# Designing a minibinder against the XerD core-binding domain

The target is the core-binding (CB) domain of tyrosine recombinase XerD from Caulobacter vibrioides.

Target sequence: SQGEAWADAFLEMMAVERAAARNTLTAYGKDLEDARGFLSRSGHDLHDADAETIEAYFQDLGARGLSPATAARRRSAVRQFYRFVL

Starting binder: MITVKLPDFASEKQAREFISSIKGLGLLLAEKYGVEAEARVEGNKAIFVFTNKKGKKVEFEVEAEPVKNPRQLRSQHWFLAYEAIKKVLEKLAQ

This is the structural model for those sequences.
Amino acid sequence: SQGEAWADAFLEMMAVERAAARNTLTAYGKDLEDARGFLSRSGHDLHDADAETIEAYFQDLGARGLSPATAARRRSAVRQFYRFVL
Amino acid sequence: MITVKLPDFASEKQAREFISSIKGLGLLLAEKYGVEAEARVEGNKAIFVFTNKKGKKVEFEVEAEPVKNPRQLRSQHWFLAYEAIKKVLEKLAQ
């Protein structure tokens, strides 16, 4: 899908331009997959989600019983993705 | 030779920096697809020779063009280059 293609392009950019370690890329990949799962429930993907939907995702992370570190990492991965795209 | 021209870079410097990164991207992707790659940079161009295990070769080039009034985001340049290289490598690796 196009959202998957953009996520893959972002992860390759992290590898090439930011020298991201393999573990970082794997973690960000999982974080972006979590976001894609949430977005798909409202008929969206990474490439076509609007700001309101992304904010809803961030609130969903806060409502789940995730550790604070995991929730923060997922927010950071999604924010860095959109900082790259936009 | 397959040529991809990407317009609308903000400056010669940004075009050259992008091309340097695209050389790295092409080499990394070729390794992932099990395709041998030779790459060089000439000005605003990244030039590749990709060779599969059967010895078939494809020459591929990405060129970055600066303009006075750029309208493209860098992520769009990256995405287009990524997709183009991936498409060539997927076909060549089959």
């Amino acid at each position: 899908s196009q959202g998957e293609a953009w996520a893959d392009a972002f992860l390759e950019m992290m590898a090439v331009e930011r020298a991201a370690a393999r573990n970082t890329l794997t973690a960000y990949g999982k974080d972006l997959e979590d976001a894609r799962g949430f977005l798909s429930r409202s008929g969206h993907d990474l490439h076509d989600a609007d700001a309101e939907t992304i904010e809803a995702y961030f609130q969903d992370l806060g409502a789940r019983g995730l550790s604070p570190a995991t929730a923060a990492r997922r927010r950071s991965a999604v924010r860095q993705f959109y900082r790259f795209v936009l | 030779m397959i040529t991809v021209k990407l317009p609308d870079f903000a400056s010669e410097k940004q075009a050259r920096e992008f091309i340097s990164s695209i050389k790295g991207l092409g080499l990394l992707l070729a390794e992932k697809y099990g395709v041998e790659a030779e790459a060089r940079v000439e000005g605003n161009k990244a030039i590749f020779v990709f060779t599969n295990k059967k010895g078939k070769k494809v020459e591929f080039e990405v060129e970055a063009e600066p303009v006075k009034n750029p309208r493209q985001l860098r992520s769009q340049h990256w995405f287009l280059a990524y997709e183009a290289i991936k498409k060539v490598l997927e076909k060549l690796a089959q």

All structures and changes in binding described here are computed predictions, not laboratory measurements.

## 1. L73→N and S75→A

Binder L73, in a loop, rests against target L86. S75, in helix 2, sits against target W6, F84 and V85 and hydrogen-bonds to the backbone of the latter two. The calculation favors this mutant over the starting binder, making it the baseline for further mutations. N73 has no steady contact, and A75 keeps the packing without the hydrogen bonds, so the contacts do not explain the gain.

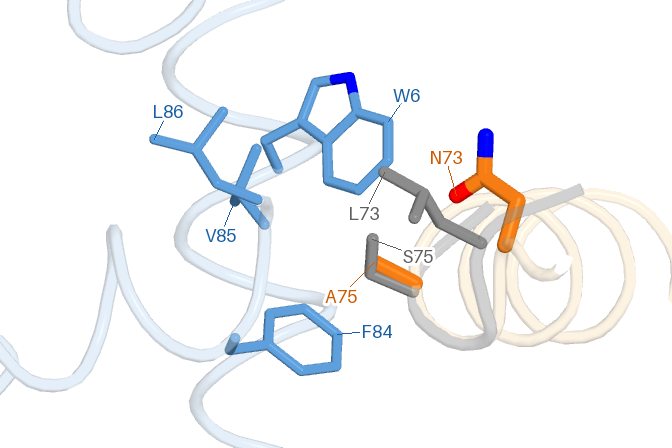
L73→N and S75→A, with old side chains in gray, new ones in orange, and target W6, F84, V85 and L86 in blue. Only one of the repeated predictions is pictured each time, with dashes for its possible hydrogen bonds; the text goes by what most predictions agree on, which may be fewer bonds.

## 2. A75→L

Leucine replaces the alanine nestled against target W6, F84 and V85. The mutant is strongly disfavored and is dropped. No reliable bound pose emerges, probably because this spot has room only for a small side chain.

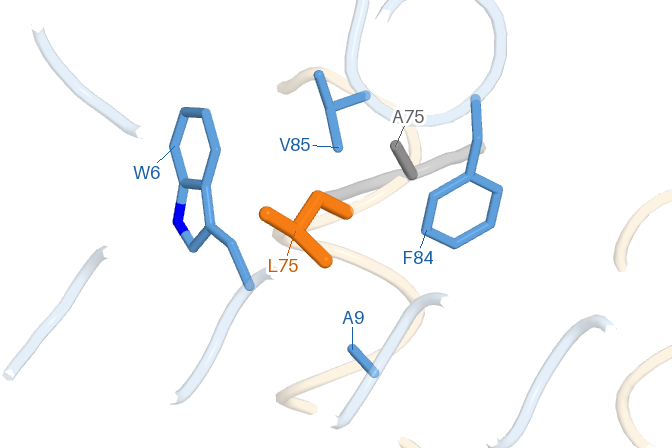
A75→L with target W6, A9, F84 and V85.

## 3. A75→S

The same alanine, touching target W6, F84 and V85, reverts to serine. This is favored and becomes the baseline. The hydrogen bonds to the F84 and V85 backbone return, suggesting that a small hydroxyl can satisfy backbone groups without crowding them. Only L73→N now separates the baseline from the start, so it accounts for the net gain.

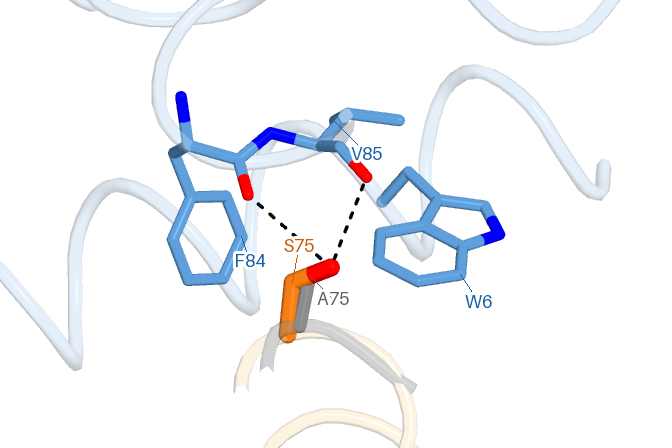
A75→S with target W6, F84 and V85.

## 4. R74→S, W78→I and Y82→W

In helix 2, R74 forms a salt bridge with target E17, and Y82 lies against target D8, A9 and E12. W78 covers target A9, M13, V16, E17 and F84 and hydrogen-bonds to the A9 backbone. The calculation strongly disfavors the mutant, and the baseline stands. The binder cannot be placed with confidence. Losing the charge or the broad indole ring could be responsible, but the three effects cannot be separated.

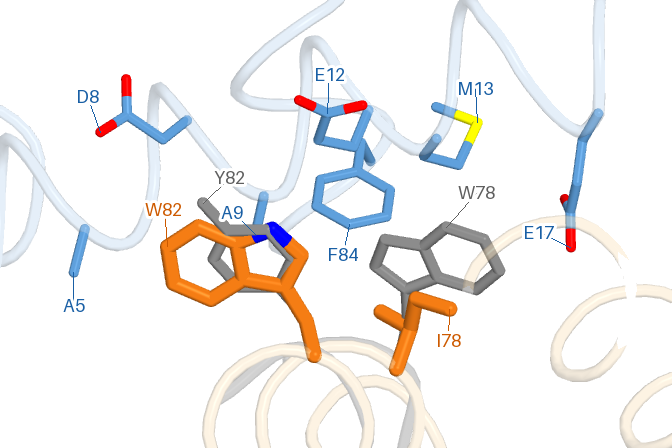
W78→I and Y82→W laid onto the earlier pose, with target residues including A9, E12, M13 and F84.

## 5. S21→K, R74→H and Y82→V

S21, in helix 1, touches and hydrogen-bonds to target E17, which also pairs with binder R74. Y82 contacts target D8, A9 and E12. Heavily disfavored, this combination is discarded. Its pose is uncertain, perhaps because both polar partners of E17 change, though shrinking residue 82 may contribute.

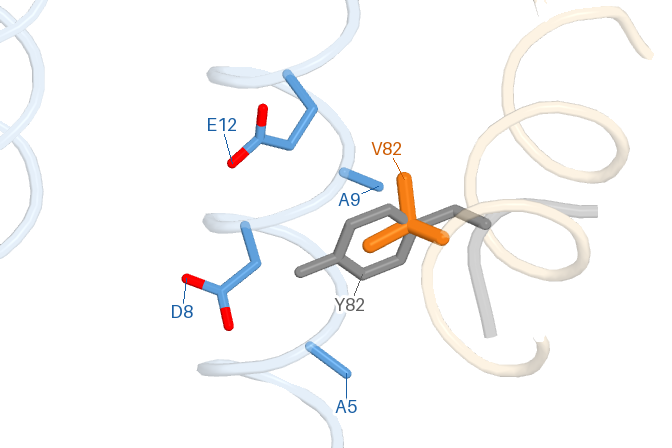
Y82→V with target A5, D8, A9 and E12.

## 6. S21→I and F79→Y

S21 hydrogen-bonds to target E17, while F79, in helix 2, leans on target A5 and W6. The pair is disfavored by a wide margin and is not kept. No dependable complex is predicted. Isoleucine cannot make serine's hydrogen bond, but this mutant alone does not show which mutation is costly.

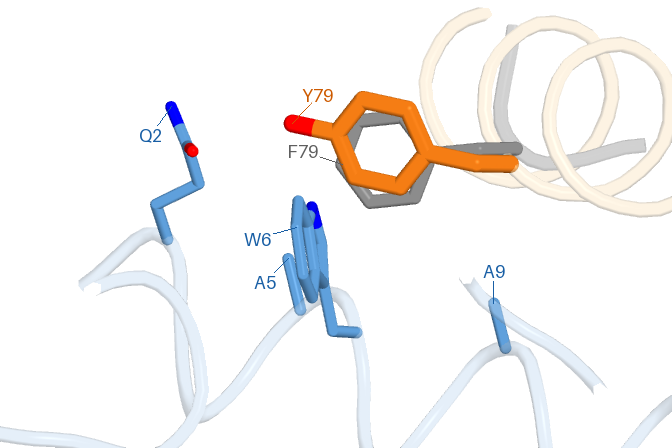
F79→Y with target Q2, A5, W6 and A9.

## 7. G24→A and L28→H

In helix 1, G24 grazes target V16, and L28 lightly touches target E12 and V16. The calculation has no clear preference, so the baseline stays. A24 remains marginal, while H28 hydrogen-bonds to E12 and rests on V16. Added contacts evidently do not guarantee a gain.

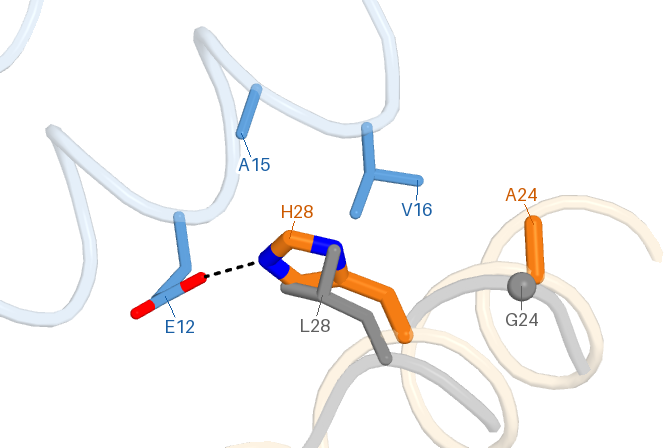
G24→A and L28→H with target E12, A15 and V16.

## 8. R74→V

Only R74, the salt-bridge partner of target E17, changes here. Valine is strongly disfavored, and arginine stays. The mutant has no well-defined pose, plausibly because a short nonpolar side chain can neither reach the glutamate nor offset its charge.

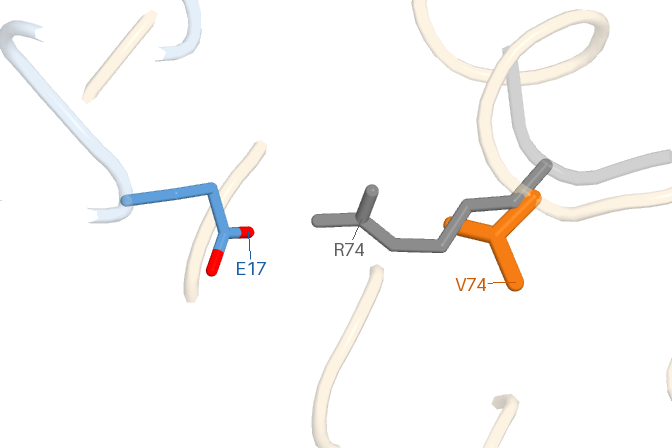
R74→V with target E17.

## 9. R74→N

Asparagine replaces the arginine paired with target E17. The calculation strongly disfavors it too, leaving the baseline intact. Again the binder finds no reliable placement. Polarity alone seems insufficient: the position probably needs arginine's reach, its charge or both.

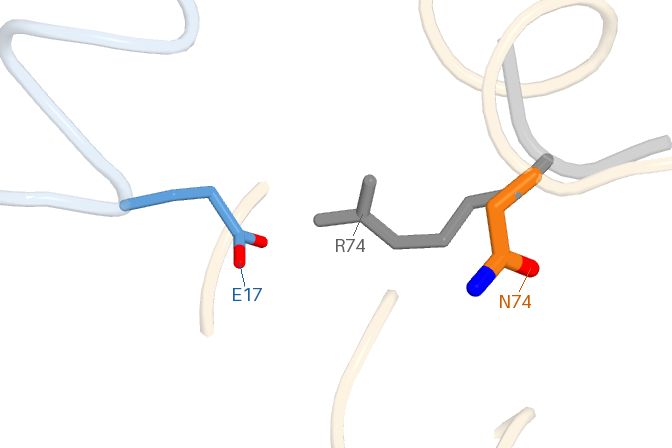
R74→N with target E17.

## 10. N73→F

Loop residue N73 only brushes target V85 and L86. Phenylalanine is disfavored and is not adopted. The ring makes no steady target contact, so it may add exposed hydrophobic surface for nothing in return.

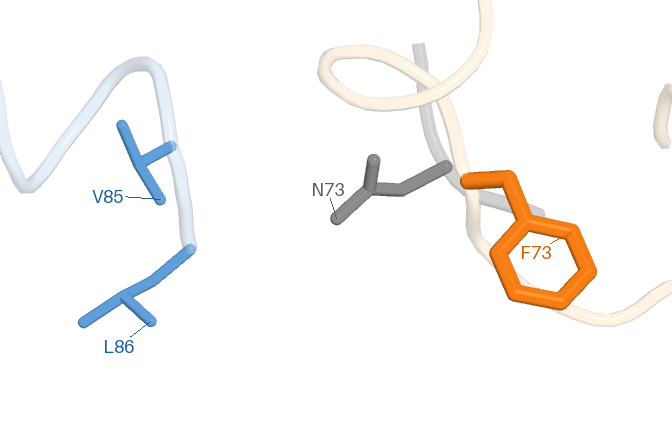
N73→F with target V85 and L86.

## 11. Q76→R

Q76, in helix 2, makes glancing contact with target W6. The mutant is neither favored nor disfavored, and glutamine is retained. R76 touches W6 just as lightly, which suggests a peripheral position where the added charge has no partner.

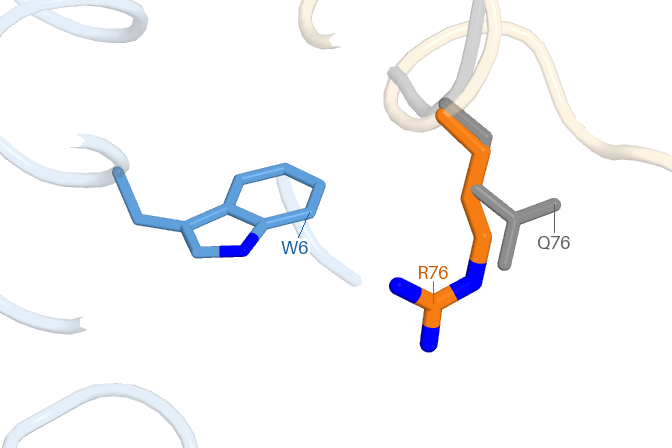
Q76→R with target W6.

## 12. L28→R

L28 skims target E12 and V16 from helix 1. Arginine is favored by the calculation and enters the baseline. R28 lies against target E12 and A15 and forms a salt bridge with E12, although binder L25 loses its packing against V16. Charge pairing likely supplies something that the hydrogen bond from H28 in mutant 7 does not.

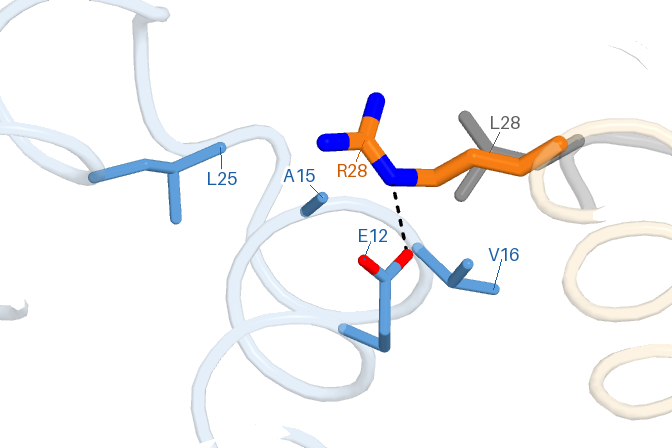
L28→R with target E12, A15, V16 and L25.

## 13. G24→A, N73→L and F79→Y

G24 grazes target V16, N73 brushes target V85 and L86, and F79 rests on target A5 and W6. Together the mutations are strongly disfavored, and none is kept. A24 and Y79 retain the old contacts, L73 only grazes V85, and binder L25 regains V16. These small shifts do not explain so large a loss.

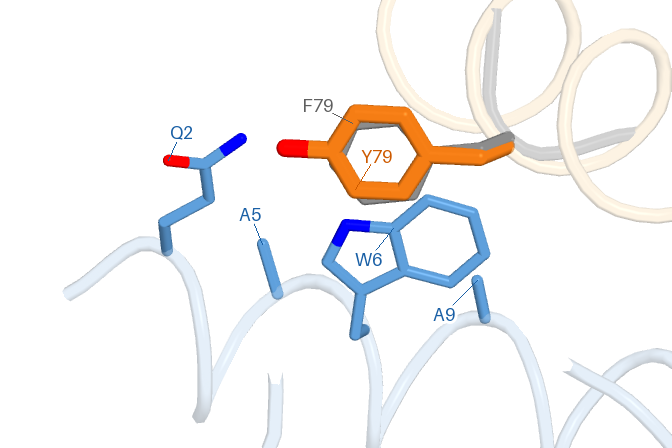
F79→Y beside target Q2, A5, W6 and A9.

## 14. N73→A, S75→M and F79→L

N73 lightly touches target V85 and L86, S75 sits against target W6 and bonds to the F84 and V85 backbone, and F79 meets target A5 and W6. The calculation heavily disfavors this set, so the baseline holds. No trustworthy pose results. Methionine may crowd position 75, as leucine seems to, though the other mutations could share the blame.

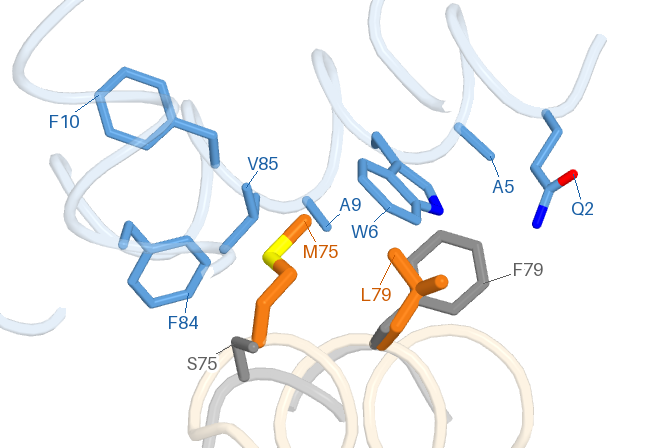
S75→M and F79→L with target residues including A5, W6, F84 and V85.

## 15. F79→Y

F79, lying against target A5 and W6, now changes alone. The calculation is essentially indifferent, and the baseline is unchanged. Y79 keeps both contacts, so either ring appears to fit. This points to S21→I as the likely problem in mutant 6, although that mutant has an earlier baseline.

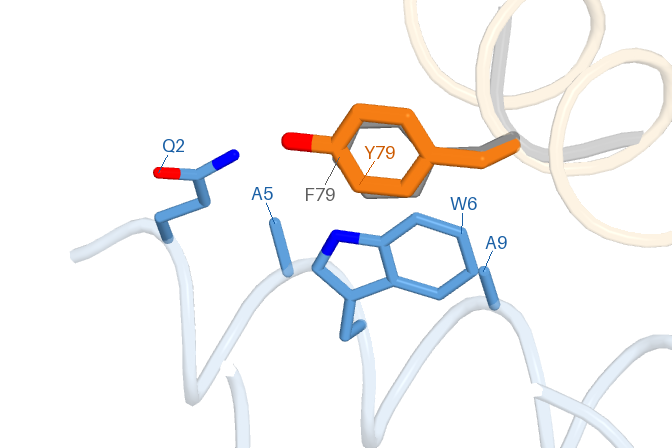
F79→Y near target Q2, A5, W6 and A9.

## 16. N73→L

N73, at the fringe of target V85 and L86, returns to the starting leucine. The reversion is strongly disfavored and is discarded. L73 makes the same faint contacts, which leaves the loss unexplained; asparagine may suit the loop's shape or exposure better than leucine or phenylalanine. This mutation could by itself account for mutant 13.

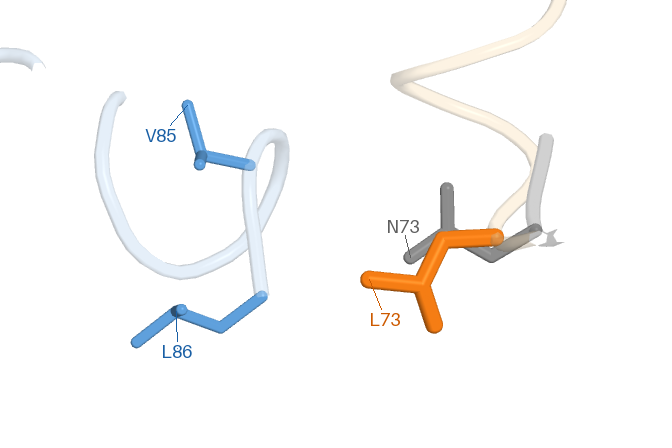
N73→L with target V85 and L86.

## 17. G24→A and F79→Y

G24 just reaches target V16, and F79 contacts target A5 and W6. The result is about level with the baseline, which stays. Both new residues keep those contacts, and binder L25 again meets V16. As this is mutant 13 without N73→L, it further implicates that leucine.

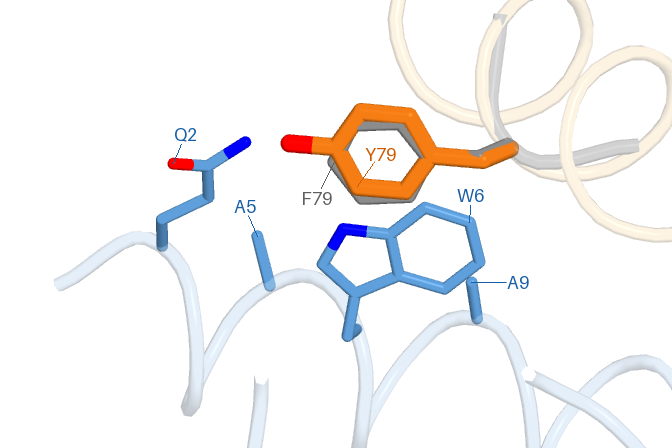
F79→Y alongside target Q2, A5, W6 and A9.

## 18. D8→G, F79→Y and Y82→H

The binder's D8, in a loop, has no steady target contact. F79 touches target A5 and W6, and Y82 touches the target's D8, A9 and E12. The calculation favors the mutant, and all three mutations join the baseline. G8 makes no steady contact either, and Y79 and H82 keep the same partners, so contacts do not explain the gain. Histidine might suit its acidic neighbors, or removing an aspartate might ease repulsion from this acidic face, but neither is tested alone.

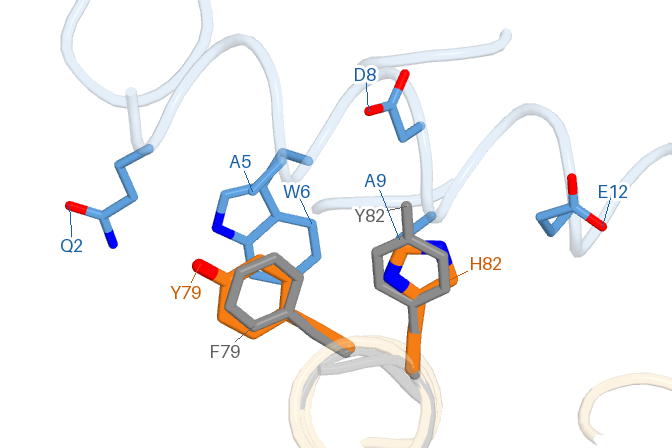
F79→Y and Y82→H with target Q2, A5, W6, D8, A9 and E12.

## 19. R28→L

R28 forms a salt bridge with target E12 and touches target A15. Leucine is disfavored, so arginine remains. L28 settles against target V16, but that nonpolar contact apparently cannot replace the charge pair.

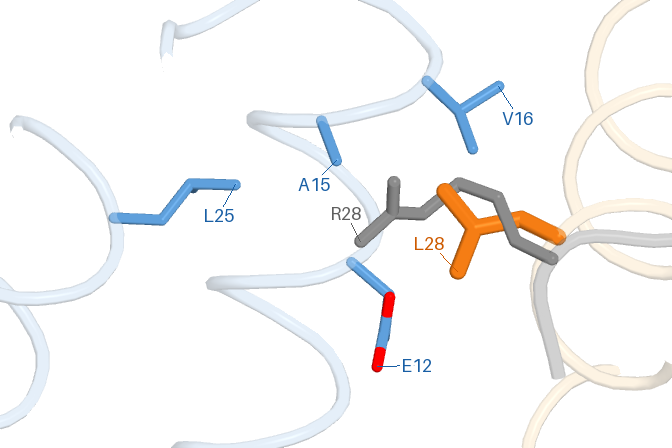
R28→L with target E12, A15, V16 and L25.

## The best design

Mutant 18 is the best overall, carrying D8→G, L28→R, L73→N, F79→Y and Y82→H. The calculation strongly favors it over the start and predicts its interface with confidence.

Final binder: MITVKLPGFASEKQAREFISSIKGLGLRLAEKYGVEAEARVEGNKAIFVFTNKKGKKVEFEVEAEPVKNPRQNRSQHWYLAHEAIKKVLEKLAQ

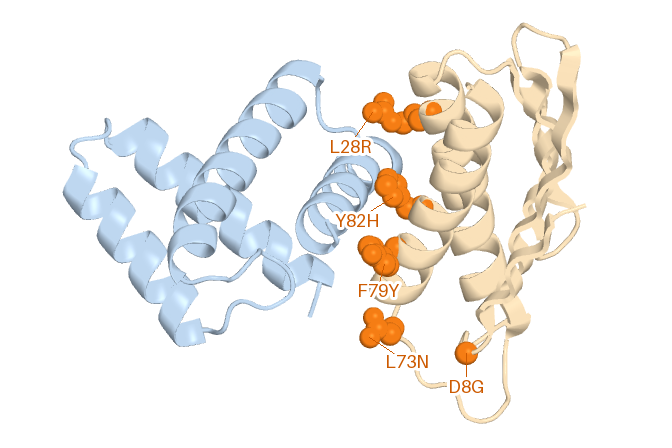
The final complex, with the target in pale blue, the binder in pale orange and side chains that differ from the start as orange spheres.

## What this target wants from a binder

The predictions favor long, positively charged side chains facing the target's acidic helix. Binder R74 pairs with target E17, and both single replacements are very costly. R28 joins binder K32 at target E12 and outperforms leucine in both directions of the swap. Binder K86 also bridges to target D8 in the final model, though neither lysine is tested. Serine is the safest choice at binder position 21, where it hydrogen-bonds to E17, although it is only changed alongside other residues.

Helix 2 supplies most of the packing. Position 75 favors a small hydroxyl that reaches the target backbone at F84 and V85; alanine does less well, and leucine far less. Binder W78 spans the patch around target M13, V16 and F84 and looks central, but is never mutated alone. Position 79 accepts phenylalanine or tyrosine against target A5 and W6, and favored designs carry tyrosine or histidine at 82.

In the preceding loop, the predictions favor asparagine at 73 despite its minimal contact, while the mutations tried at 24 and 76 make little difference. To preserve predicted binding, avoid large hydrophobic residues at 73, bulk at 75, and loss of the arginines at 28 and 74.